Mutations in a nanobody directed at an antibiotic biosynthesis monooxygenase

Target, antibiotic biosynthesis monooxygenase from Actinomycetota: MIRSVLYLRPCADAGAEIVDFYRRHRVLERAAQQDGCLGAELQLPTKGSGDVLVTALWRDADAYRGWLDNPVRAENADVLGYLVENFDAGVSGETYEVVLRVEPR

Starting nanobody, numbered sequentially along the chain: QVQLVESGGGLVQPGGSLRLSCAASGFTISDYVMNWYRQVPGQGLEWVTSILPDGRTLYADSVKGRFTVSRDNPKSTVSLQMNSLKPEDTGVYYCMARSKKKKKYIHWGQGTQVTVSS

All structures and binding changes here were computed from a model's assessment of each variant's interface, and none was measured.

1. The first candidate carried p.Lys100Arg in CDR3, where the binder's lysine lay against target Tyr82. With this mutation applied, predicted binding was reduced relative to the starting design, which remained the reference. The model could not place the variant confidently, so its contacts were unknown. Since the positive charge was conserved, the broader guanidinium tip may have fitted less well beside the aromatic ring.

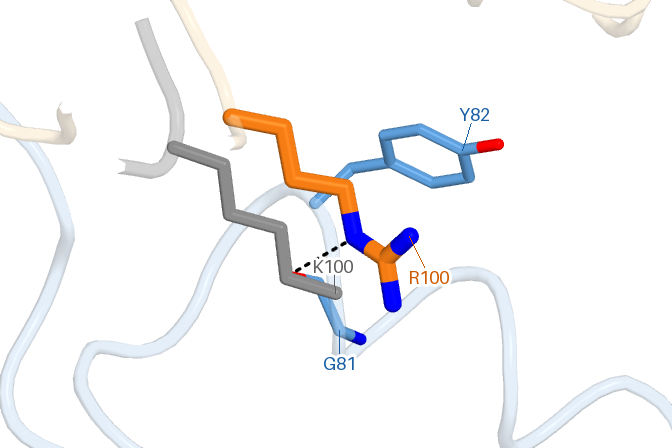
Close-up of p.Lys100Arg near target Gly81 and Tyr82, with the old side chain in gray, the new one in orange and target residues in blue. Each close-up shows one of several predicted models, with close polar atoms joined by dashes; some don't hold up in repeat predictions, and the text doesn't count them.

2. Next came p.Ser50Lys + p.Met96Thr + p.Arg98Tyr. Binder Ser50, in CDR2, grazed target Glu17. In CDR3, Met96 grazed target Ala12, while Arg98 rested on target Cys11 and hydrogen-bonded to the backbone of Tyr82. For this binder, the combination was predicted to hinder binding greatly, and it was dropped. No reliable pose emerged. Crowding by the lysine or loss of the arginine's bond could have contributed, but the effects could not be separated.

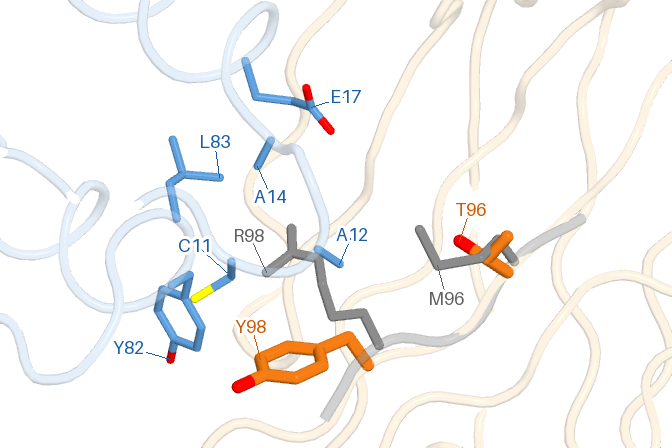
The p.Arg98Tyr and p.Met96Thr mutations, laid onto the earlier pose, near target Cys11, Ala12 and Tyr82.

3. The mutation p.Arg56Ile replaced a CDR2 arginine that formed a salt bridge with target Asp78 and leaned on Val79. Predicted binding strength seemed far lower than for the reference, which was kept. The variant's position on the target was uncertain. Isoleucine offers a greasy surface but cannot pair with a carboxylate, so the missing salt bridge was a likely cause.

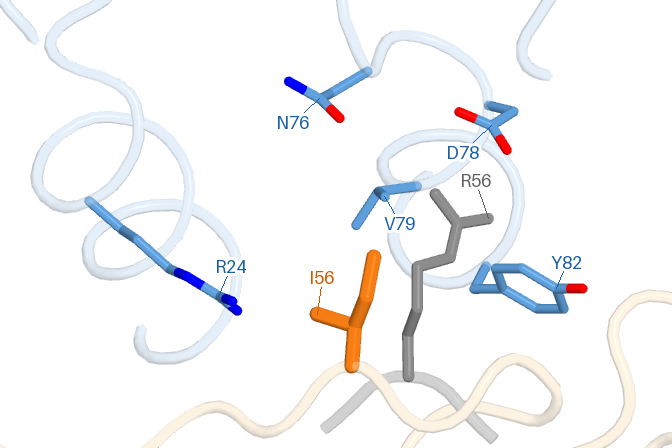
Position 56 with p.Arg56Ile, shown with target Asn76, Asp78 and Val79.

4. In the same loop, p.Asp54Glu lengthened an acidic side chain that sat near the like charge of target Asp78. Carrying it, the binder was severely impaired in modelled binding, and Asp54 stayed. No dependable pose was available to explain the loss. One extra methylene may have been hard to accommodate at this point in CDR2.

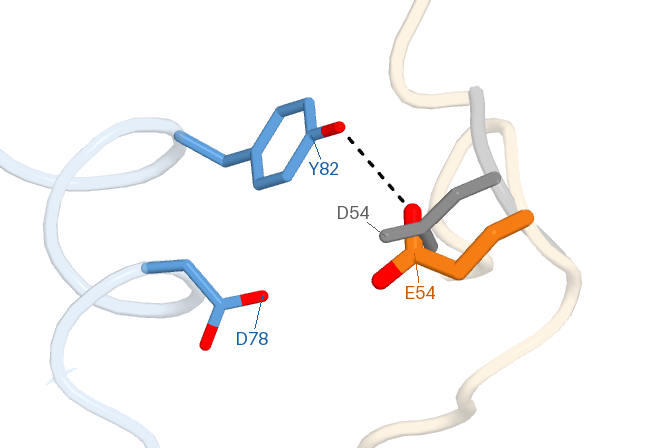
The p.Asp54Glu site beside target Asp78 and Tyr82.

5. This candidate combined p.Ser50Thr + p.Arg98Asn + p.Lys104Asp. Binder Ser50 lay at the edge of target Glu17, Arg98 engaged target Cys11 and the Tyr82 backbone, and Lys104 in CDR3 packed and paired its charge with target Glu85. The prediction was that it probably could not be distinguished from the reference, so it was not adopted. Thr50 still only brushed Glu17, Asn98 settled on target Ala12, and Asp104 had no lasting contact. Either the lost interactions mattered little or a gain had offset them.

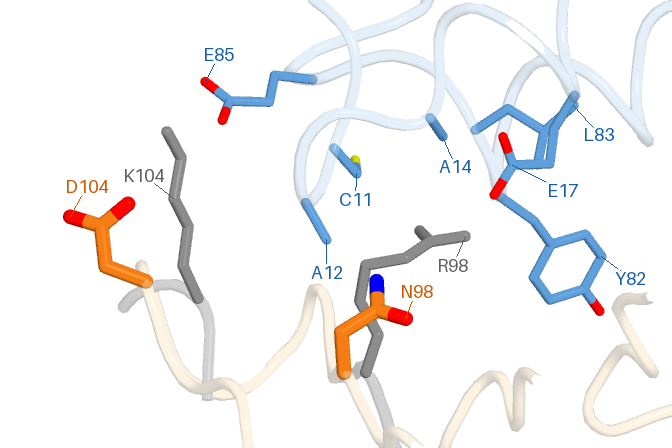
The p.Arg98Asn and p.Lys104Asp mutations with target Cys11, Ala12, Tyr82 and Glu85.

6. The mutation p.Ser50Thr was then tried alone, adding a methyl group to the serine that skimmed target Glu17. It raised predicted affinity, and the candidate became the reference. Thr50 itself touched Glu17 no more than before. Elsewhere, binder Leu58 gained packing on target Asp20, while Arg98 and Lys104 stopped packing on target Cys11 and Glu85, respectively. The branched side chain perhaps adjusted how CDR2 sat on the target. The result also suggested that the other two mutations in candidate 5 had together cancelled its benefit.

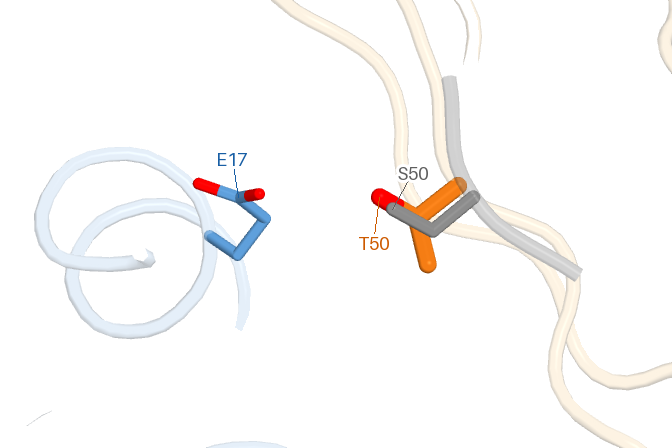
Close-up of p.Ser50Thr next to target Glu17.

7. The combination p.Ser30Ile + p.Thr57Ile + p.Ser99Asp touched all three CDRs. Binder Ser30 and Ser99 had no consistent contact with the target, and Thr57 only just reached target Arg24. With these mutations applied, modelled binding was roughly maintained, and the reference stood. The new residues remained equally peripheral, which probably explained the tolerance. Binder Arg98 regained target Cys11, and Lys103 hydrogen-bonded to the backbone of target Gly81 and Val84, without any net benefit.

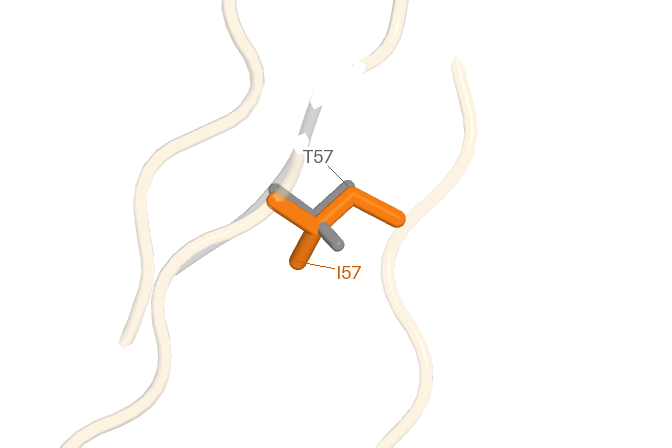
The p.Thr57Ile site, with no target residue near enough to be drawn.

8. With p.Arg56Ser, a short polar residue replaced the binder arginine that met target Asp78 and Val79. For this binder, the mutation was expected to hinder binding sharply, and it was set aside. The model found no convincing placement. Neither a hydrophobic nor a small polar residue had substituted for arginine, which suggested that reach and positive charge were what this site required.

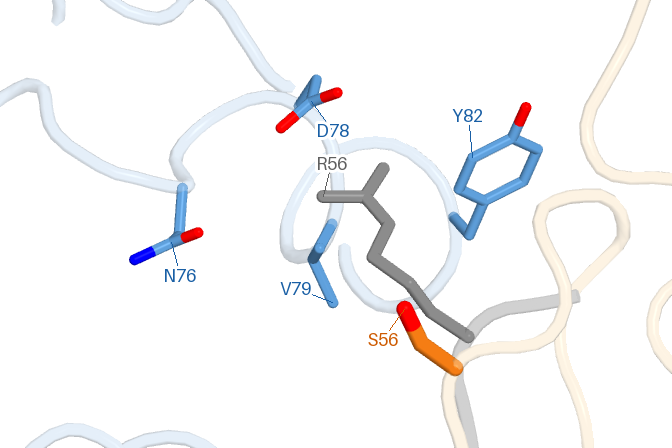
The p.Arg56Ser mutation near target Asn76, Asp78 and Val79.

9. The mutation p.Leu58Phe altered a CDR2 leucine that rested against target Asp20 and Leu83. Computed binding strength seemed much lower than for the reference, so leucine was retained. The complex could not be modelled with confidence. Both residues are hydrophobic, so shape was the likelier problem: a rigid, flat ring may not have fitted between the target's helices.

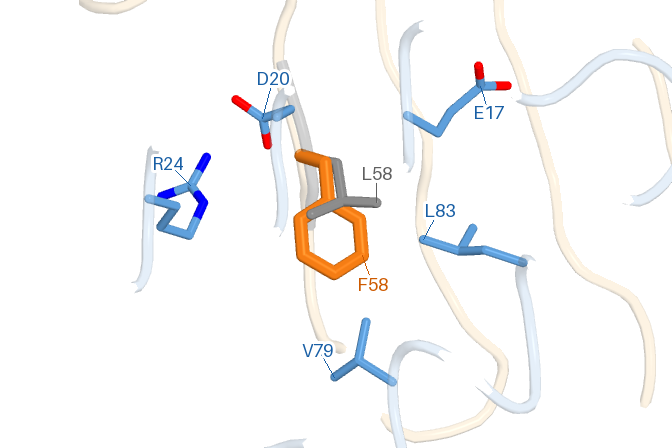
The p.Leu58Phe variant, laid onto the earlier pose, among target Glu17, Asp20, Val79 and Leu83.

10. One position along, p.Tyr59Phe removed the hydroxyl from a binder tyrosine that made glancing contact with target Asp20 and Arg24. Carrying it, the binder was essentially unchanged in predicted binding, and the reference stayed. Phe59 formed a hydrogen bond to Asp20 through its backbone. The hydroxyl appeared dispensable, and the new bond brought no evident gain.

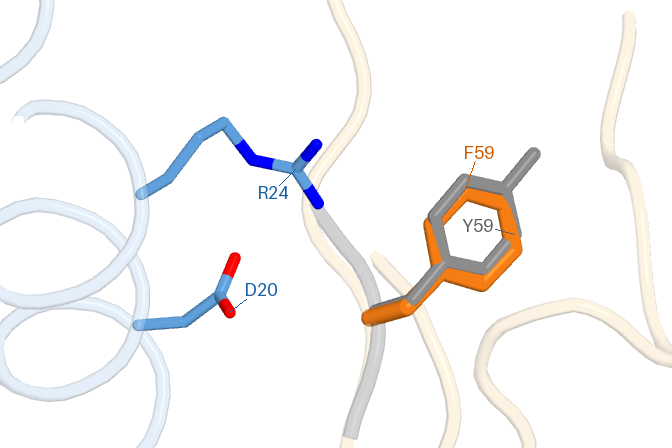
Position 59 with p.Tyr59Phe, beside target Asp20 and Arg24.

11. The next candidate carried p.Arg98Pro, at the CDR3 arginine that hydrogen-bonded to the backbone of target Tyr82. The model marked it as probably far looser than the reference, and it was discarded. No trustworthy pose was obtained. Proline cannot donate a hydrogen bond, and it also restricts the main chain. Because asparagine had been tolerated here alongside other mutations, distortion of CDR3 may have mattered beyond the loss of the arginine.

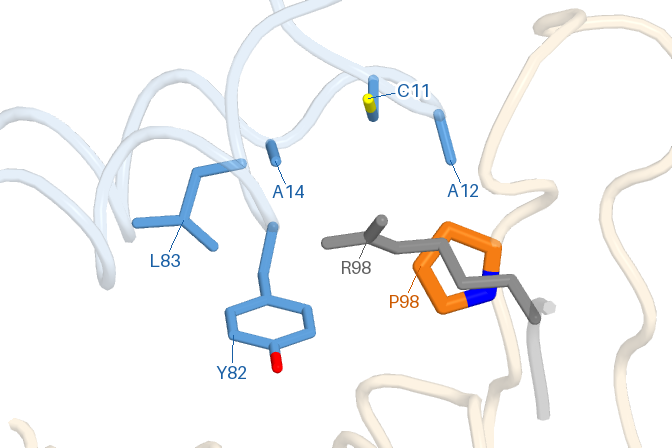
Close-up of p.Arg98Pro with target Cys11, Ala12 and Tyr82.

12. The mutation p.Tyr59Ser removed the whole ring from the binder residue bordering target Asp20 and Arg24. It increased computed affinity, and this candidate, which also held Thr50, became the reference. The Ser59 backbone hydrogen-bonded to Asp20, and neighbouring Leu58 extended its packing to target Glu17 and Phe21. Phe59 had made the same bond to no advantage, so the gain more plausibly came from the smaller side chain letting Leu58 settle against the helix.

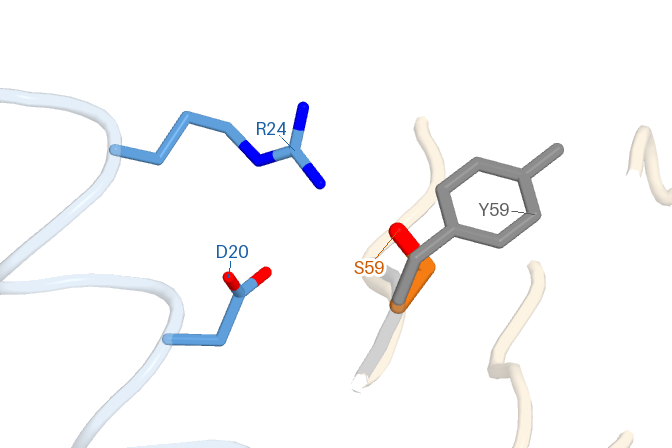
The p.Tyr59Ser mutation alongside target Asp20 and Arg24.

13. On this reference, p.Arg56Ser was revisited, with the binder arginine still paired with target Asp78 and lying on Val79. With the mutation applied, predicted binding was greatly reduced, and Arg56 was kept. This time a pose was available: Ser56 scarcely reached Val79 and made no contact with Asp78. That supported the inference that the long, charged side chain anchored CDR2.

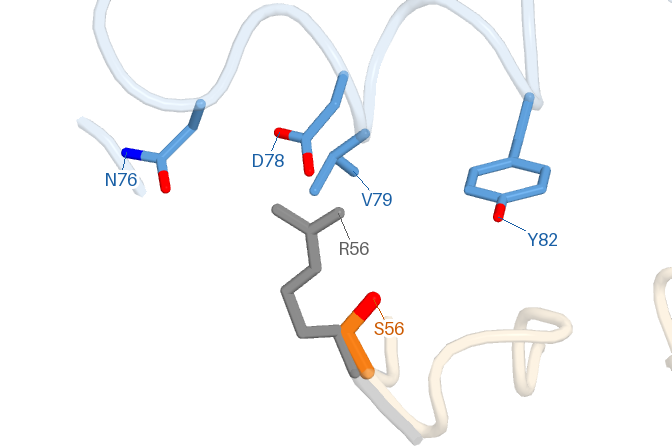
Position 56 with p.Arg56Ser, shown against target Asp78, Val79 and Tyr82.

14. The mutation p.Asp54Glu was also repeated, at the binder aspartate still close to target Asp78. For this binder, it was predicted to hinder binding, though less severely than before, and it was not kept. Glu54 was no longer near Asp78 and only brushed target Tyr82. Binder Lys103 gained packing on target Cys11 and bonds to the Gly81 and Val84 backbone. These contacts did not explain the loss; the shorter aspartate may simply have supported the CDR2 turn better.

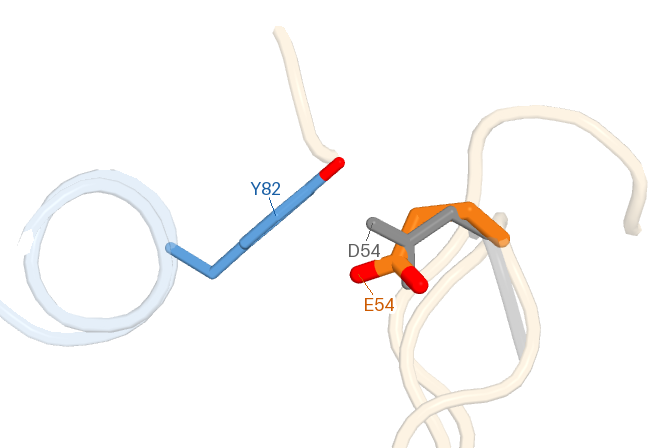
The p.Asp54Glu site next to target Tyr82.

15. In CDR1, p.Asp31Asn neutralised a binder residue with no regular target contact. Modelled binding strength seemed about level with the reference, which was unchanged. Asn31 likewise stayed clear of the target, although binder Lys64 came near the like charge of target Arg23. Position 31 was probably too remote for its charge to matter much.

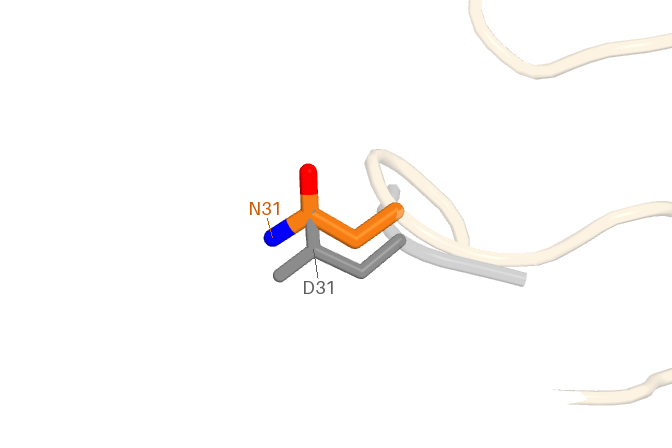
The p.Asp31Asn site, with no target residue within drawing range.

16. Next door, p.Ser30Ile was tested alone, replacing a CDR1 serine that did not steadily touch the target. Carrying it, the binder was about the same in expected binding, and the mutation was not carried forward. Ile30 found no partner either. Added hydrophobic surface presumably offered little when it had nothing to pack against.

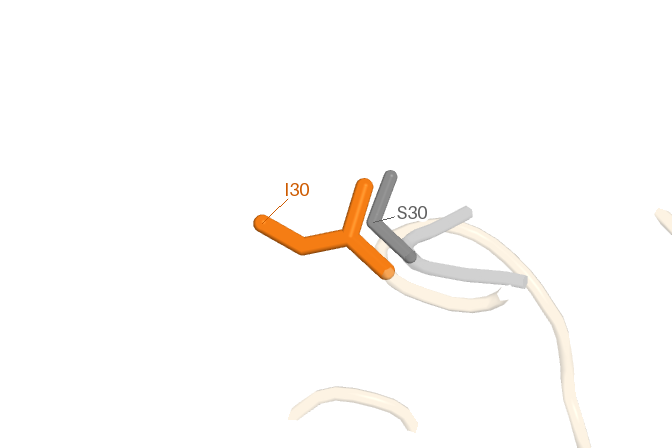
Close-up of p.Ser30Ile, with no target residue close enough to appear.

17. This candidate combined p.Leu52Val + p.Thr57Ile + p.Tyr105Leu. In CDR2, Leu52 lay on target Val79 and Tyr82, and Thr57 grazed target Arg24; in CDR3, Tyr105 had no persistent contact. The model marked it as probably tighter than the reference, and it became the new reference. Val52 kept only Tyr82, the Ile57 backbone hydrogen-bonded to Arg24, and Leu105 remained off the interface. Binder Arg56 added a hydrogen bond to target Asn76, while Lys103 gained packing on target Cys11 and a bond to the Gly81 backbone. CDR2 may have seated more closely, but no single mutation could be credited.

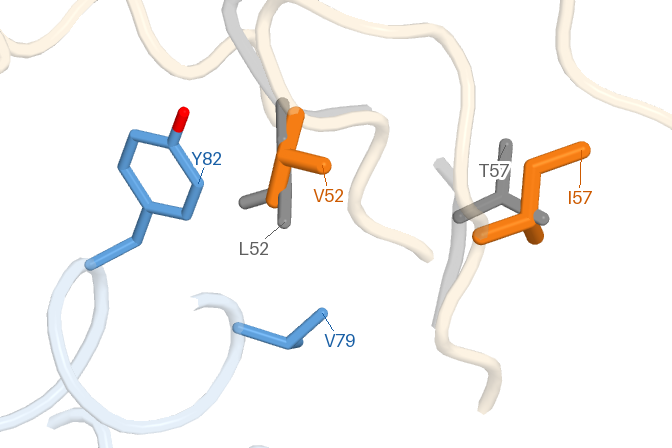
The p.Leu52Val and p.Thr57Ile mutations, shown with target Val79 and Tyr82.

Candidate 17 was the best design overall, carrying p.Ser50Thr + p.Leu52Val + p.Thr57Ile + p.Tyr59Ser + p.Tyr105Leu. Its interface was modelled confidently, and its predicted binding was far better than that of the start.

Final sequence: QVQLVESGGGLVQPGGSLRLSCAASGFTISDYVMNWYRQVPGQGLEWVTTIVPDGRILSADSVKGRFTVSRDNPKSTVSLQMNSLKPEDTGVYYCMARSKKKKKLIHWGQGTQVTVSS

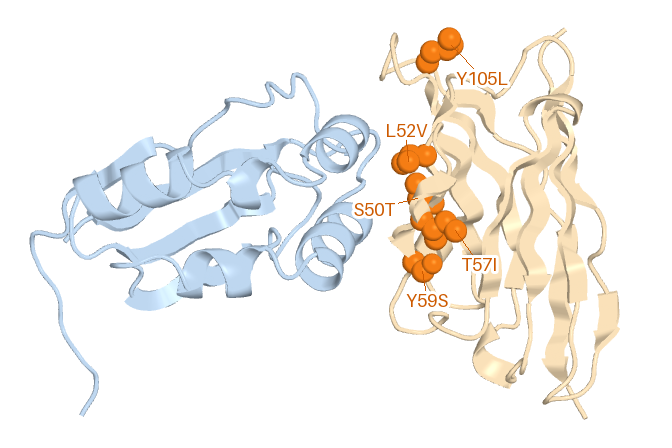
The whole final complex, with the target in pale blue, the binder in pale orange and side chains that differ from the start as orange spheres.

For this target, the predictions favored an interface carried largely by CDR2. Its clearest needs were arginine at binder position 56, reaching target Asn76, Asp78 and Val79, and leucine at 58, nestled against target Glu17, Asp20, Phe21 and Leu83. Around these, they favored threonine at 50, the short aspartate at 54 and a small serine at 59. Val52 and Ile57 were supported only as part of a combination with Leu105.

Target Tyr82 was a focus of packing, surrounded by binder Val33, Val52, Pro53 and Lys100, with Arg98 bonding to its backbone. Binder Lys103 also bonded to the target backbone nearby, though such bonds appeared in unimproved candidates too. In the framework, Tyr37 hydrogen-bonded to target Glu17, Trp47 covered target Ala16, Glu17 and Asp20, and Asp61 and Lys64 formed salt bridges with target Arg23 and Asp20, respectively. These framework residues were never varied, so their importance was inferred from the structure alone.

The predictions disfavored shorter, uncharged replacements for binder Arg56, an aromatic ring at 58, proline at 98, and even the conservative changes to glutamate at 54 and arginine at 100. Mutations at 30 and 31, away from the target, made little difference. They favored keeping the anchoring side chains intact and making modest adjustments to their neighbours.